# Editing a minibinder against a Halococcus DUF5615 protein

The target is a DUF5615 domain-containing protein from Halococcus.

Target sequence: MAYRILCDENVDPHTVQYLEREGHEAIHVGQALALGVDDHEVAAYAHENEMVILTNDTDFLDPSLHPDRTVLFYTNNRIPAYELAALVAELTEYYPSQNDLPDELYLAEKNG

Starting binder: SDADLEPMSDDQVVEAERLLTSDDIDQVLDEAAAEIGGRPLSKEERDRIHRRAIQRVRRRKAQ

Predicted complex (target, then binder):
Amino acid sequence: MAYRILCDENVDPHTVQYLEREGHEAIHVGQALALGVDDHEVAAYAHENEMVILTNDTDFLDPSLHPDRTVLFYTNNRIPAYELAALVAELTEYYPSQNDLPDELYLAEKNG
Amino acid sequence: SDADLEPMSDDQVVEAERLLTSDDIDQVLDEAAAEIGGRPLSKEERDRIHRRAIQRVRRRKAQ
């Protein structure tokens, strides 16, 4: 199943291409909006376009930021882009549809 | 020799990725998929294959 993914500003832009090769729809906030837009605007865009947000920015975990958001959160800001995309790809084994995702999901690095 | 067998660190992969174009990334993925060939490999084996493909593509660009 394909997700629609908005990659936040700090996500390596190459992640988009890896996600697309995995069968997802993906766009980076720098392409969809601009770099430097505030988190409220990012969350509103994601909601309007039925996208899940991929981010390492803890601001997106604050429920007061936006009433409706679905966030895939990772902590390792030095993760290779291909590994980040692989973590997202593995989610479809547990969440076949984007609508099955919880409001916030913490991506955990796998040891293999 | 043994130095040639050293795996890339996460930091080395991130730096290498920054230097790759969109066409380079497609080439990396195509070469990794071809090497995997549908075999049921572990995550560690798939990572090793992917990182080796990055090194190959990067070296070809450096000439």

All structures and effects on binding here are computed, not measured.

## Mutant 1

With serine in place of Ile25 and glutamate in place of His50, the binder is predicted to fall far behind the baseline, our starting design. Ile25 in helix 2 packs against target His14, Gln17 and Tyr18, while His50 in helix 3 rests on target Tyr18 and Tyr82. The mutant has no reliable docked position, perhaps because small or charged side chains cover those rings poorly.

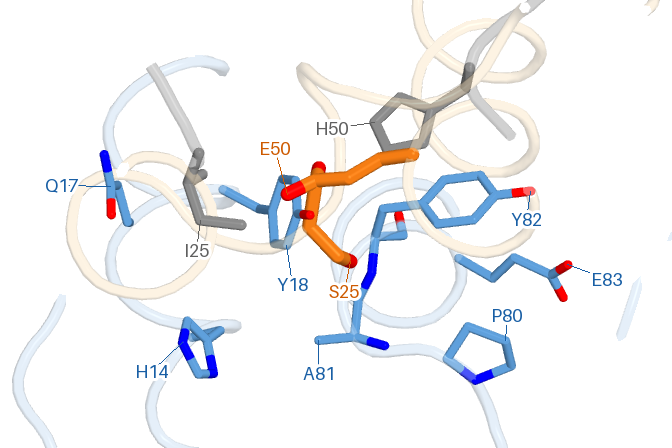
Ser25 and Glu50 overlaid on the baseline pose near target His14, Tyr18 and Tyr82, with old side chains gray, new ones orange and target residues blue. Here and below, any dashes link polar atoms that lie close in one sampled model; the discussion ignores those that don't recur across predictions.

## Mutant 2

Putting phenylalanine in place of Asp10, asparagine in place of Ser22, leucine in place of Ile25 and leucine in place of Arg51 is expected to weaken binding a great deal. No convincing complex emerges. Leucine cannot reproduce Arg51's hydrogen bond to target Tyr82 or its salt bridge to Glu83. At position 25 it keeps the hydrophobicity but changes the branching, which might also matter.

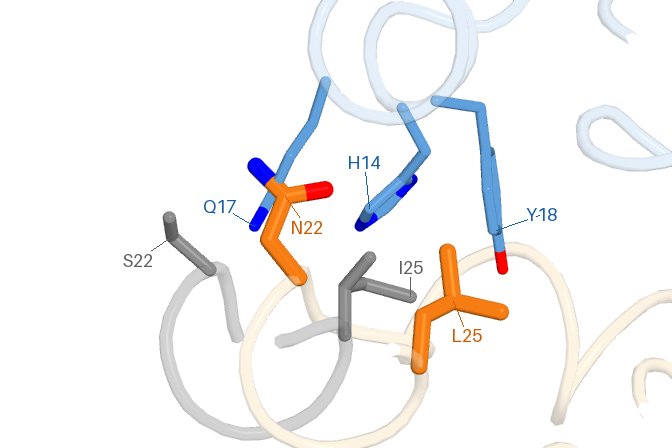
Leu25 and Asn22 overlaid on the baseline pose beside target His14, Gln17 and Tyr18.

## Mutant 3

Next come leucine in place of Asp10, glutamine in place of Ile25, valine in place of Lys43 and lysine in place of Arg51. The modelled binder associates far less readily than the baseline, and its placement is uncertain. Glutamine makes the packing site against target Tyr18 polar. Lysine keeps Arg51's charge but lacks the flat guanidinium group that can lie against target Tyr82. Either could contribute.

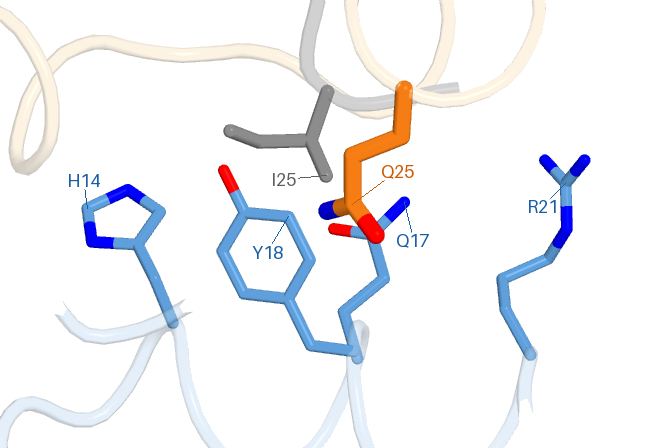
Gln25 superimposed on the baseline pose near target His14, Gln17, Tyr18 and Arg21.

## Mutant 4

With leucine in place of Asp26 and phenylalanine in place of His50, predicted binding improves. Phe50 touches the same target residues as histidine, Tyr18 and Tyr82, and its less polar ring may suit them better. Leu26 gives up a hydrogen bond to target Gln17 and a salt bridge to Arg21, which it now only grazes.

Elsewhere, binder Arg46 gains packing against target Tyr82 and Ala86 and pairs with Glu83, while binder Arg51 loses its bridge to Glu83. Binder Asp10 also escapes that glutamate's like charge. We cannot divide the credit between the edits, and both enter the baseline.

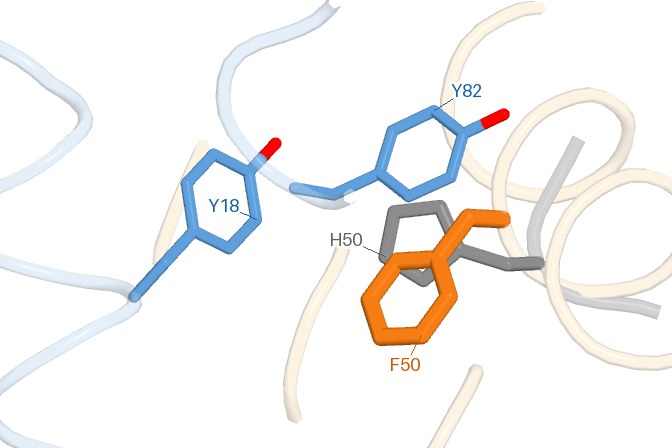
Phenylalanine in place of His50, with target Tyr18 and Tyr82.

## Mutant 5

The model estimates that isoleucine in place of Val28 and threonine in place of Asp47 sharply diminish binding. Val28 only brushes target Tyr18. Asp47 in helix 3 sits near the like charge of target Glu83, but also hydrogen-bonds to Tyr82. No dependable pose remains, so that bond may be worth more than the repulsion costs.

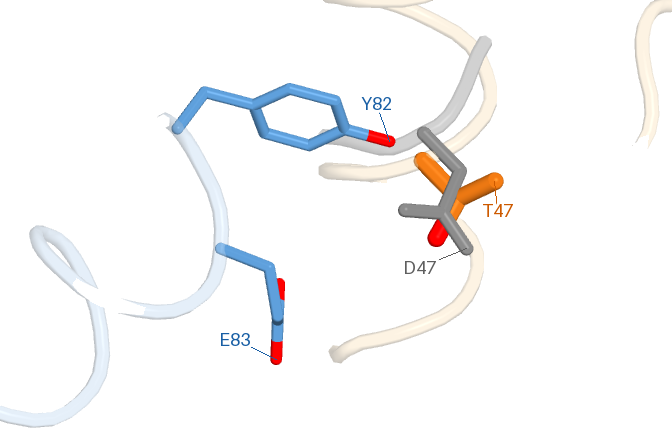
Threonine in place of Asp47, with target Tyr82 and Glu83.

## Mutant 6

A mutant with isoleucine in place of Val13, phenylalanine in place of Leu20, phenylalanine in place of Leu29 and alanine in place of Ile54 is expected to bind much more weakly. Val13 and Ile54 both pack against target Tyr82, and Leu29 lies against target Gln17, Tyr18 and Arg21. The model cannot dock it with confidence. Three larger side chains may crowd the interface, while Ala54 may leave a gap.

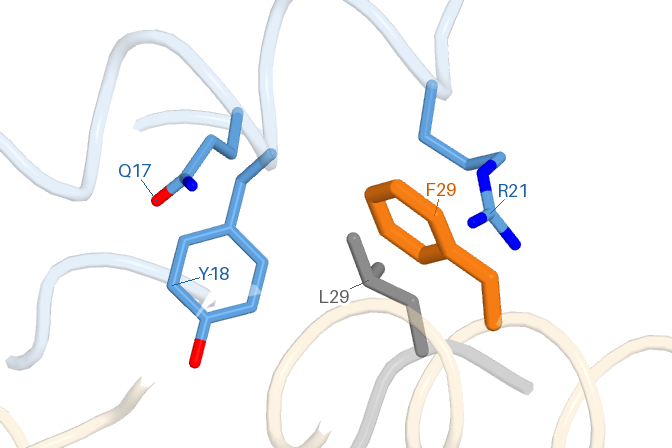
Phe29 overlaid on the baseline pose next to target Gln17, Tyr18 and Arg21.

## Mutant 7

With phenylalanine in place of Glu17, glutamine in place of Leu26, glycine in place of Phe50 and tryptophan in place of Arg51, the binder heavily underperforms the baseline in the prediction and has no settled pose. Glu17 in helix 1 hydrogen-bonds to target Tyr18 and to the backbone of Ala81 and Tyr82, which a phenyl ring cannot do. Glycine also removes a side chain from the target's tyrosines and may loosen helix 3.

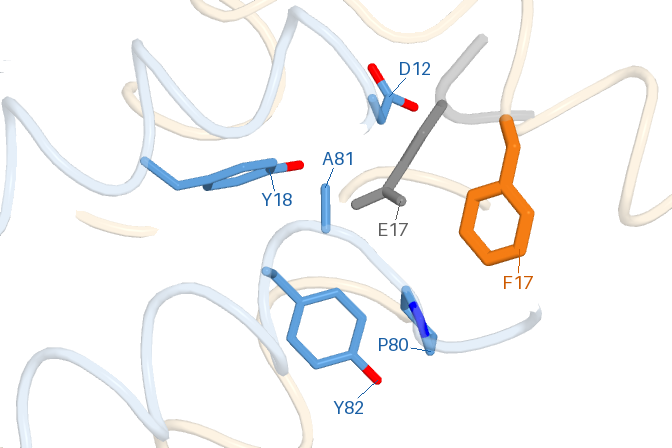
Phe17 superimposed on the baseline pose among target Asp12, Tyr18, Pro80, Ala81 and Tyr82.

## Mutant 8

Given tyrosine in place of Thr21 and leucine in place of Asp47, the modelled binder associates far less readily. Leucine removes the charge clash with target Glu83, but cannot hydrogen-bond to Tyr82, a plausible reason why docking becomes unreliable. A bulky tyrosine in the loop that skims target His14 could also interfere.

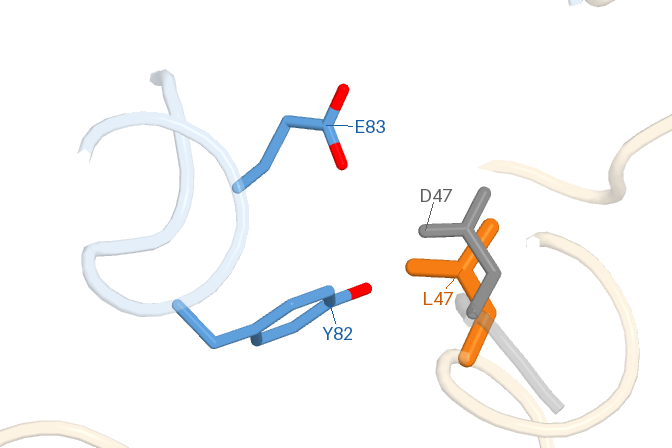
Leu47 overlaid on the baseline pose beside target Tyr82 and Glu83.

## Mutant 9

Here we have glutamate in place of Asp11, methionine in place of Glu17, glutamate in place of Ser22 and tryptophan in place of Asp47. Predicted binding is far worse, and no trustworthy complex appears. Glu11 keeps the charge that pairs with target Arg78, so I suspect the other edits more. Methionine has roughly Glu17's reach without its hydrogen-bonding oxygens, and tryptophan is a bulky substitute for Asp47 beside target Tyr82.

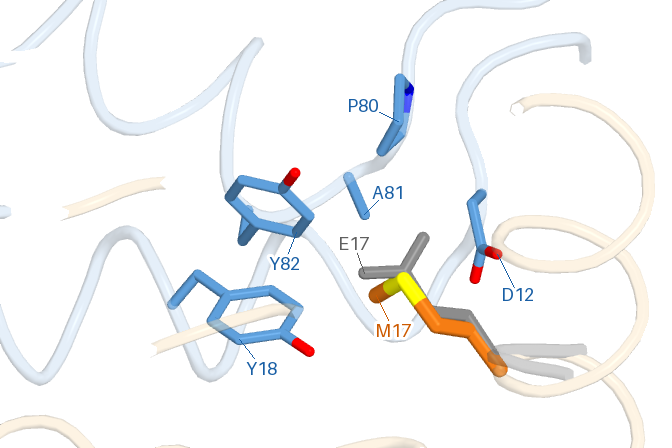
Met17 placed on the baseline pose near target Tyr18, Pro80, Ala81 and Tyr82.

## Mutant 10

By the model's estimate, glutamate in place of Asp10, arginine in place of Glu17, threonine in place of Ser22 and glutamate in place of Arg46 greatly reduce binding. The pose is unresolved, and two charge reversals could explain why. Arg17 might be drawn to target Asp12, but cannot accept hydrogen bonds from the target backbone. Glu46 would put a negative charge where arginine pairs with target Glu83 and Glu90.

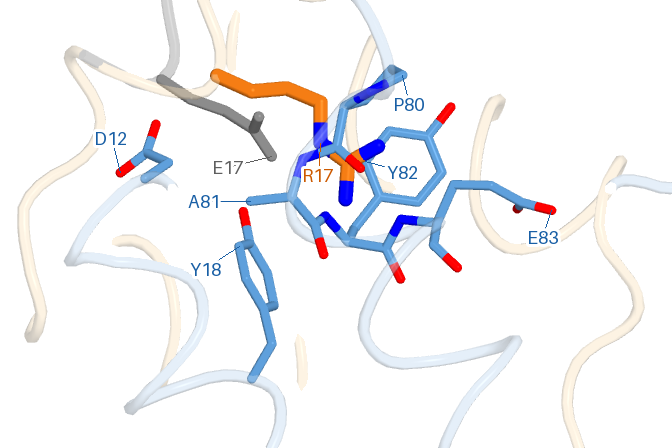
Arg17 overlaid on the baseline pose near target Asp12, Tyr18, Ala81 and Tyr82.

## Mutant 11

The mutant with phenylalanine in place of Glu17 and aspartate in place of Ile25 is expected to bind far more weakly than the baseline. It has no credible docking geometry. Both edits seem to mismatch their surroundings: a nonpolar ring faces the target's hydrogen-bond donors, and a carboxylate replaces hydrophobic packing against target His14, Gln17 and Tyr18.

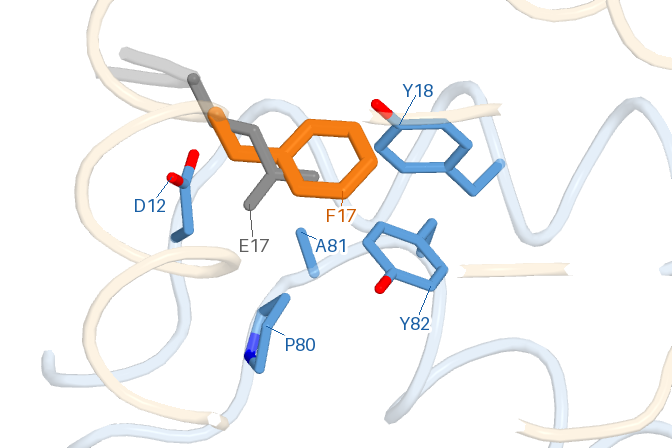
Phe17 laid over the baseline pose with target Tyr18, Pro80, Ala81 and Tyr82.

## Mutant 12

With histidine in place of Thr21, glutamine in place of Leu29, histidine in place of Arg46 and valine in place of Asp47, the binder is computed to trail the baseline by a wide margin. Its orientation is uncertain. Histidine, shorter and mostly neutral, is unlikely to keep Arg46's bridges to target Glu83 and Glu90. Valine cannot hydrogen-bond to target Tyr82, and Gln29 adds polarity against target Tyr18.

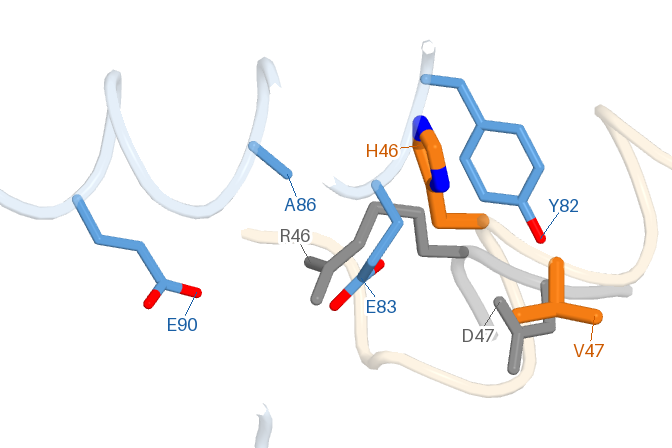
His46 and Val47 overlaid on the baseline pose facing target Tyr82, Glu83, Ala86 and Glu90.

## Mutant 13

Carrying isoleucine in place of Val14, lysine in place of Glu17 and asparagine in place of Asp30, the binder is predicted to associate much less readily, with no well-defined pose. Lysine, like arginine, donates hydrogen bonds where Glu17 accepts them. Neutral Asn30 also forfeits the salt bridge to target Arg21, so there are at least two plausible causes.

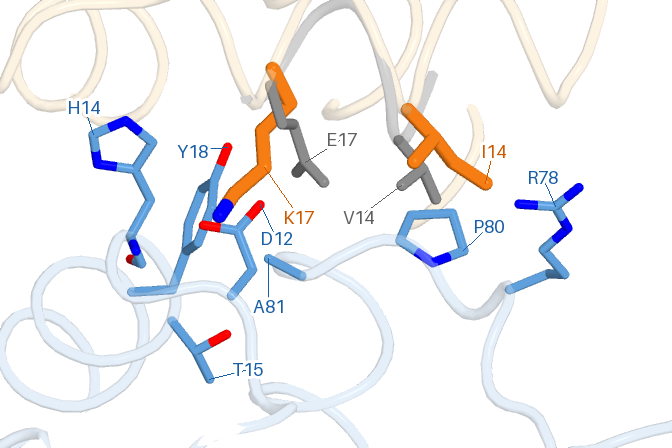
Lys17 and Ile14 superimposed on the baseline pose near target Asp12, Tyr18, Arg78 and Pro80.

## Mutant 14

With serine in place of Thr21, aspartate in place of Ser22 and lysine in place of Pro40, the mutant is predicted to bind better than the baseline. At the start of helix 2, Asp22 keeps serine's hydrogen bond to target Gln17 and adds one to His14. Lys40, in a loop where proline had no consistent contact, forms a salt bridge with target Glu93. Ser21 only grazes His14, as threonine did. Either new polar contact could help, and all three edits join the baseline.

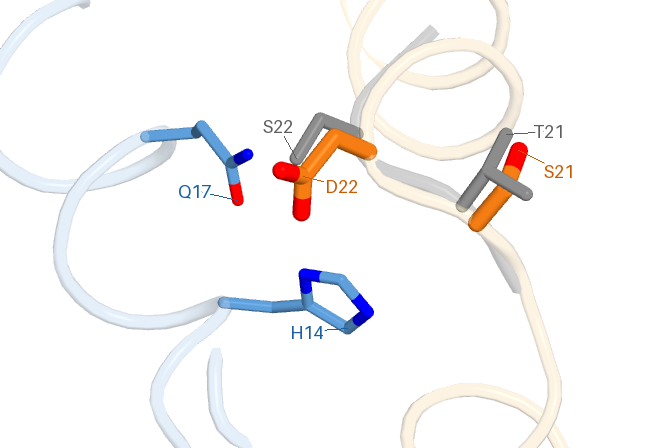
Asp22 and Ser21 beside target His14 and Gln17.

## Mutant 15

The model estimates that alanine in place of Leu29, alanine in place of Gly37, threonine in place of Phe50 and leucine in place of Arg58 together boost binding. Ala29 keeps contact with target Tyr18 and Arg21 but loses Gln17. Thr50 keeps Tyr82 but loses Tyr18. Binder positions 37 and 58 have no lasting target contact before or after.

Binder Leu26 and Asp30 now pack against target Arg21. Binder Asp22 trades its hydrogen bond to Gln17 for packing, and the Lys40 bridge disappears. The contacts do not clearly explain the gain, though smaller side chains may let helix 2 settle closer, and Ala37 or Leu58 might help the fold. All four edits are carried forward.

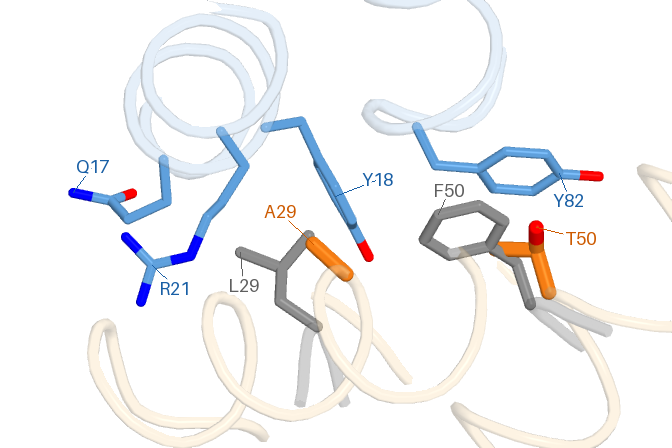
Ala29 and Thr50 with target Gln17, Tyr18, Arg21 and Tyr82.

## Mutant 16

Isoleucine in place of Glu17 and aspartate in place of Ala29 are expected to make binding far weaker than the baseline's. The model finds no firm placement. Isoleucine cannot supply Glu17's side-chain hydrogen bonds. Asp29 could in principle pair with target Arg21, but would also press a charge against the Tyr18 ring.

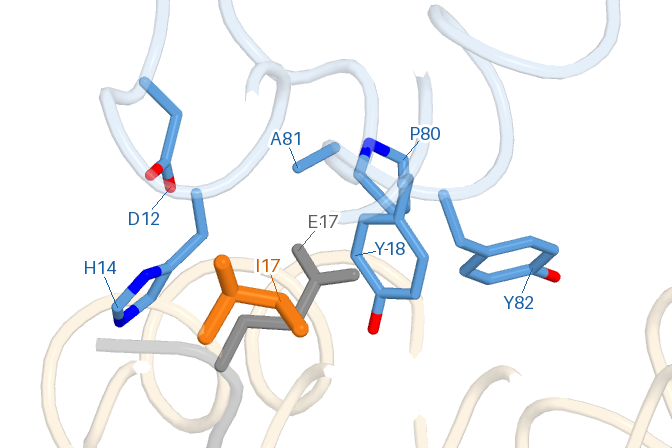
Ile17 overlaid on the baseline pose near target His14, Tyr18, Ala81 and Tyr82.

## What this target wants from a binder

Mutant 15, which includes the edits from mutants 4 and 14, is the best design. It has a confidently modelled interface and is predicted to bind far better than the starting design.

Final binder: SDADLEPMSDDQVVEAERLLSDDDILQVADEAAAEIAGRKLSKEERDRITRRAIQRVLRRKAQ

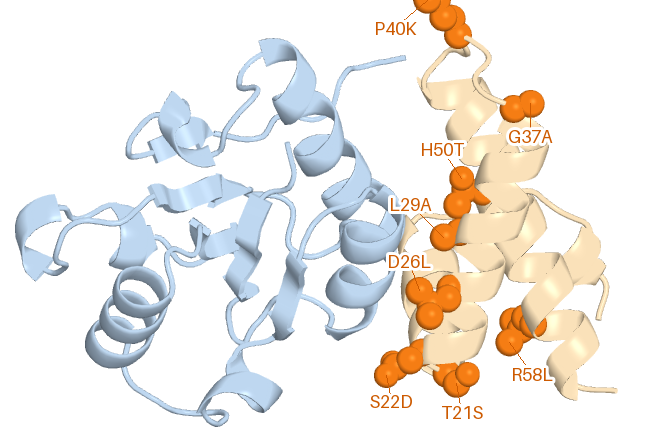
The final complex, with the target pale blue, the binder pale orange and side chains that differ from the start as orange spheres.

No edit was tested alone, so preferences at individual positions are inferences. The predictions favor keeping binder Glu17 as a hydrogen-bond acceptor for target Tyr18 and the Ala81 and Tyr82 backbone, despite nearby Asp12. They also favor Ile25 against target His14, Gln17 and Tyr18, and Asp47 and Arg51 hydrogen-bonding to target Tyr82. Every mutant that changes one of these four is predicted to fare far worse.

Around that core, the favored design has binder Val13, Thr50 and Ile54 packing against target Tyr82, so position 50 need not be aromatic. Binder Leu26 and a small Ala29 meet target Arg21, and a short acid at position 22 hydrogen-bonds to target His14. Complementary charges line the edges: binder Asp11 with target Arg78, Asp30 with Arg21, Arg46 with Glu90, and both Lys43 and Arg51 with Glu83.

The predictions argue against nonpolar or positive side chains at binder position 17, polar ones at 25, and aromatic or polar ones at 29. They also discourage removing Arg46's charge, or sacrificing Asp47's hydrogen bond just to relieve a nearby like charge.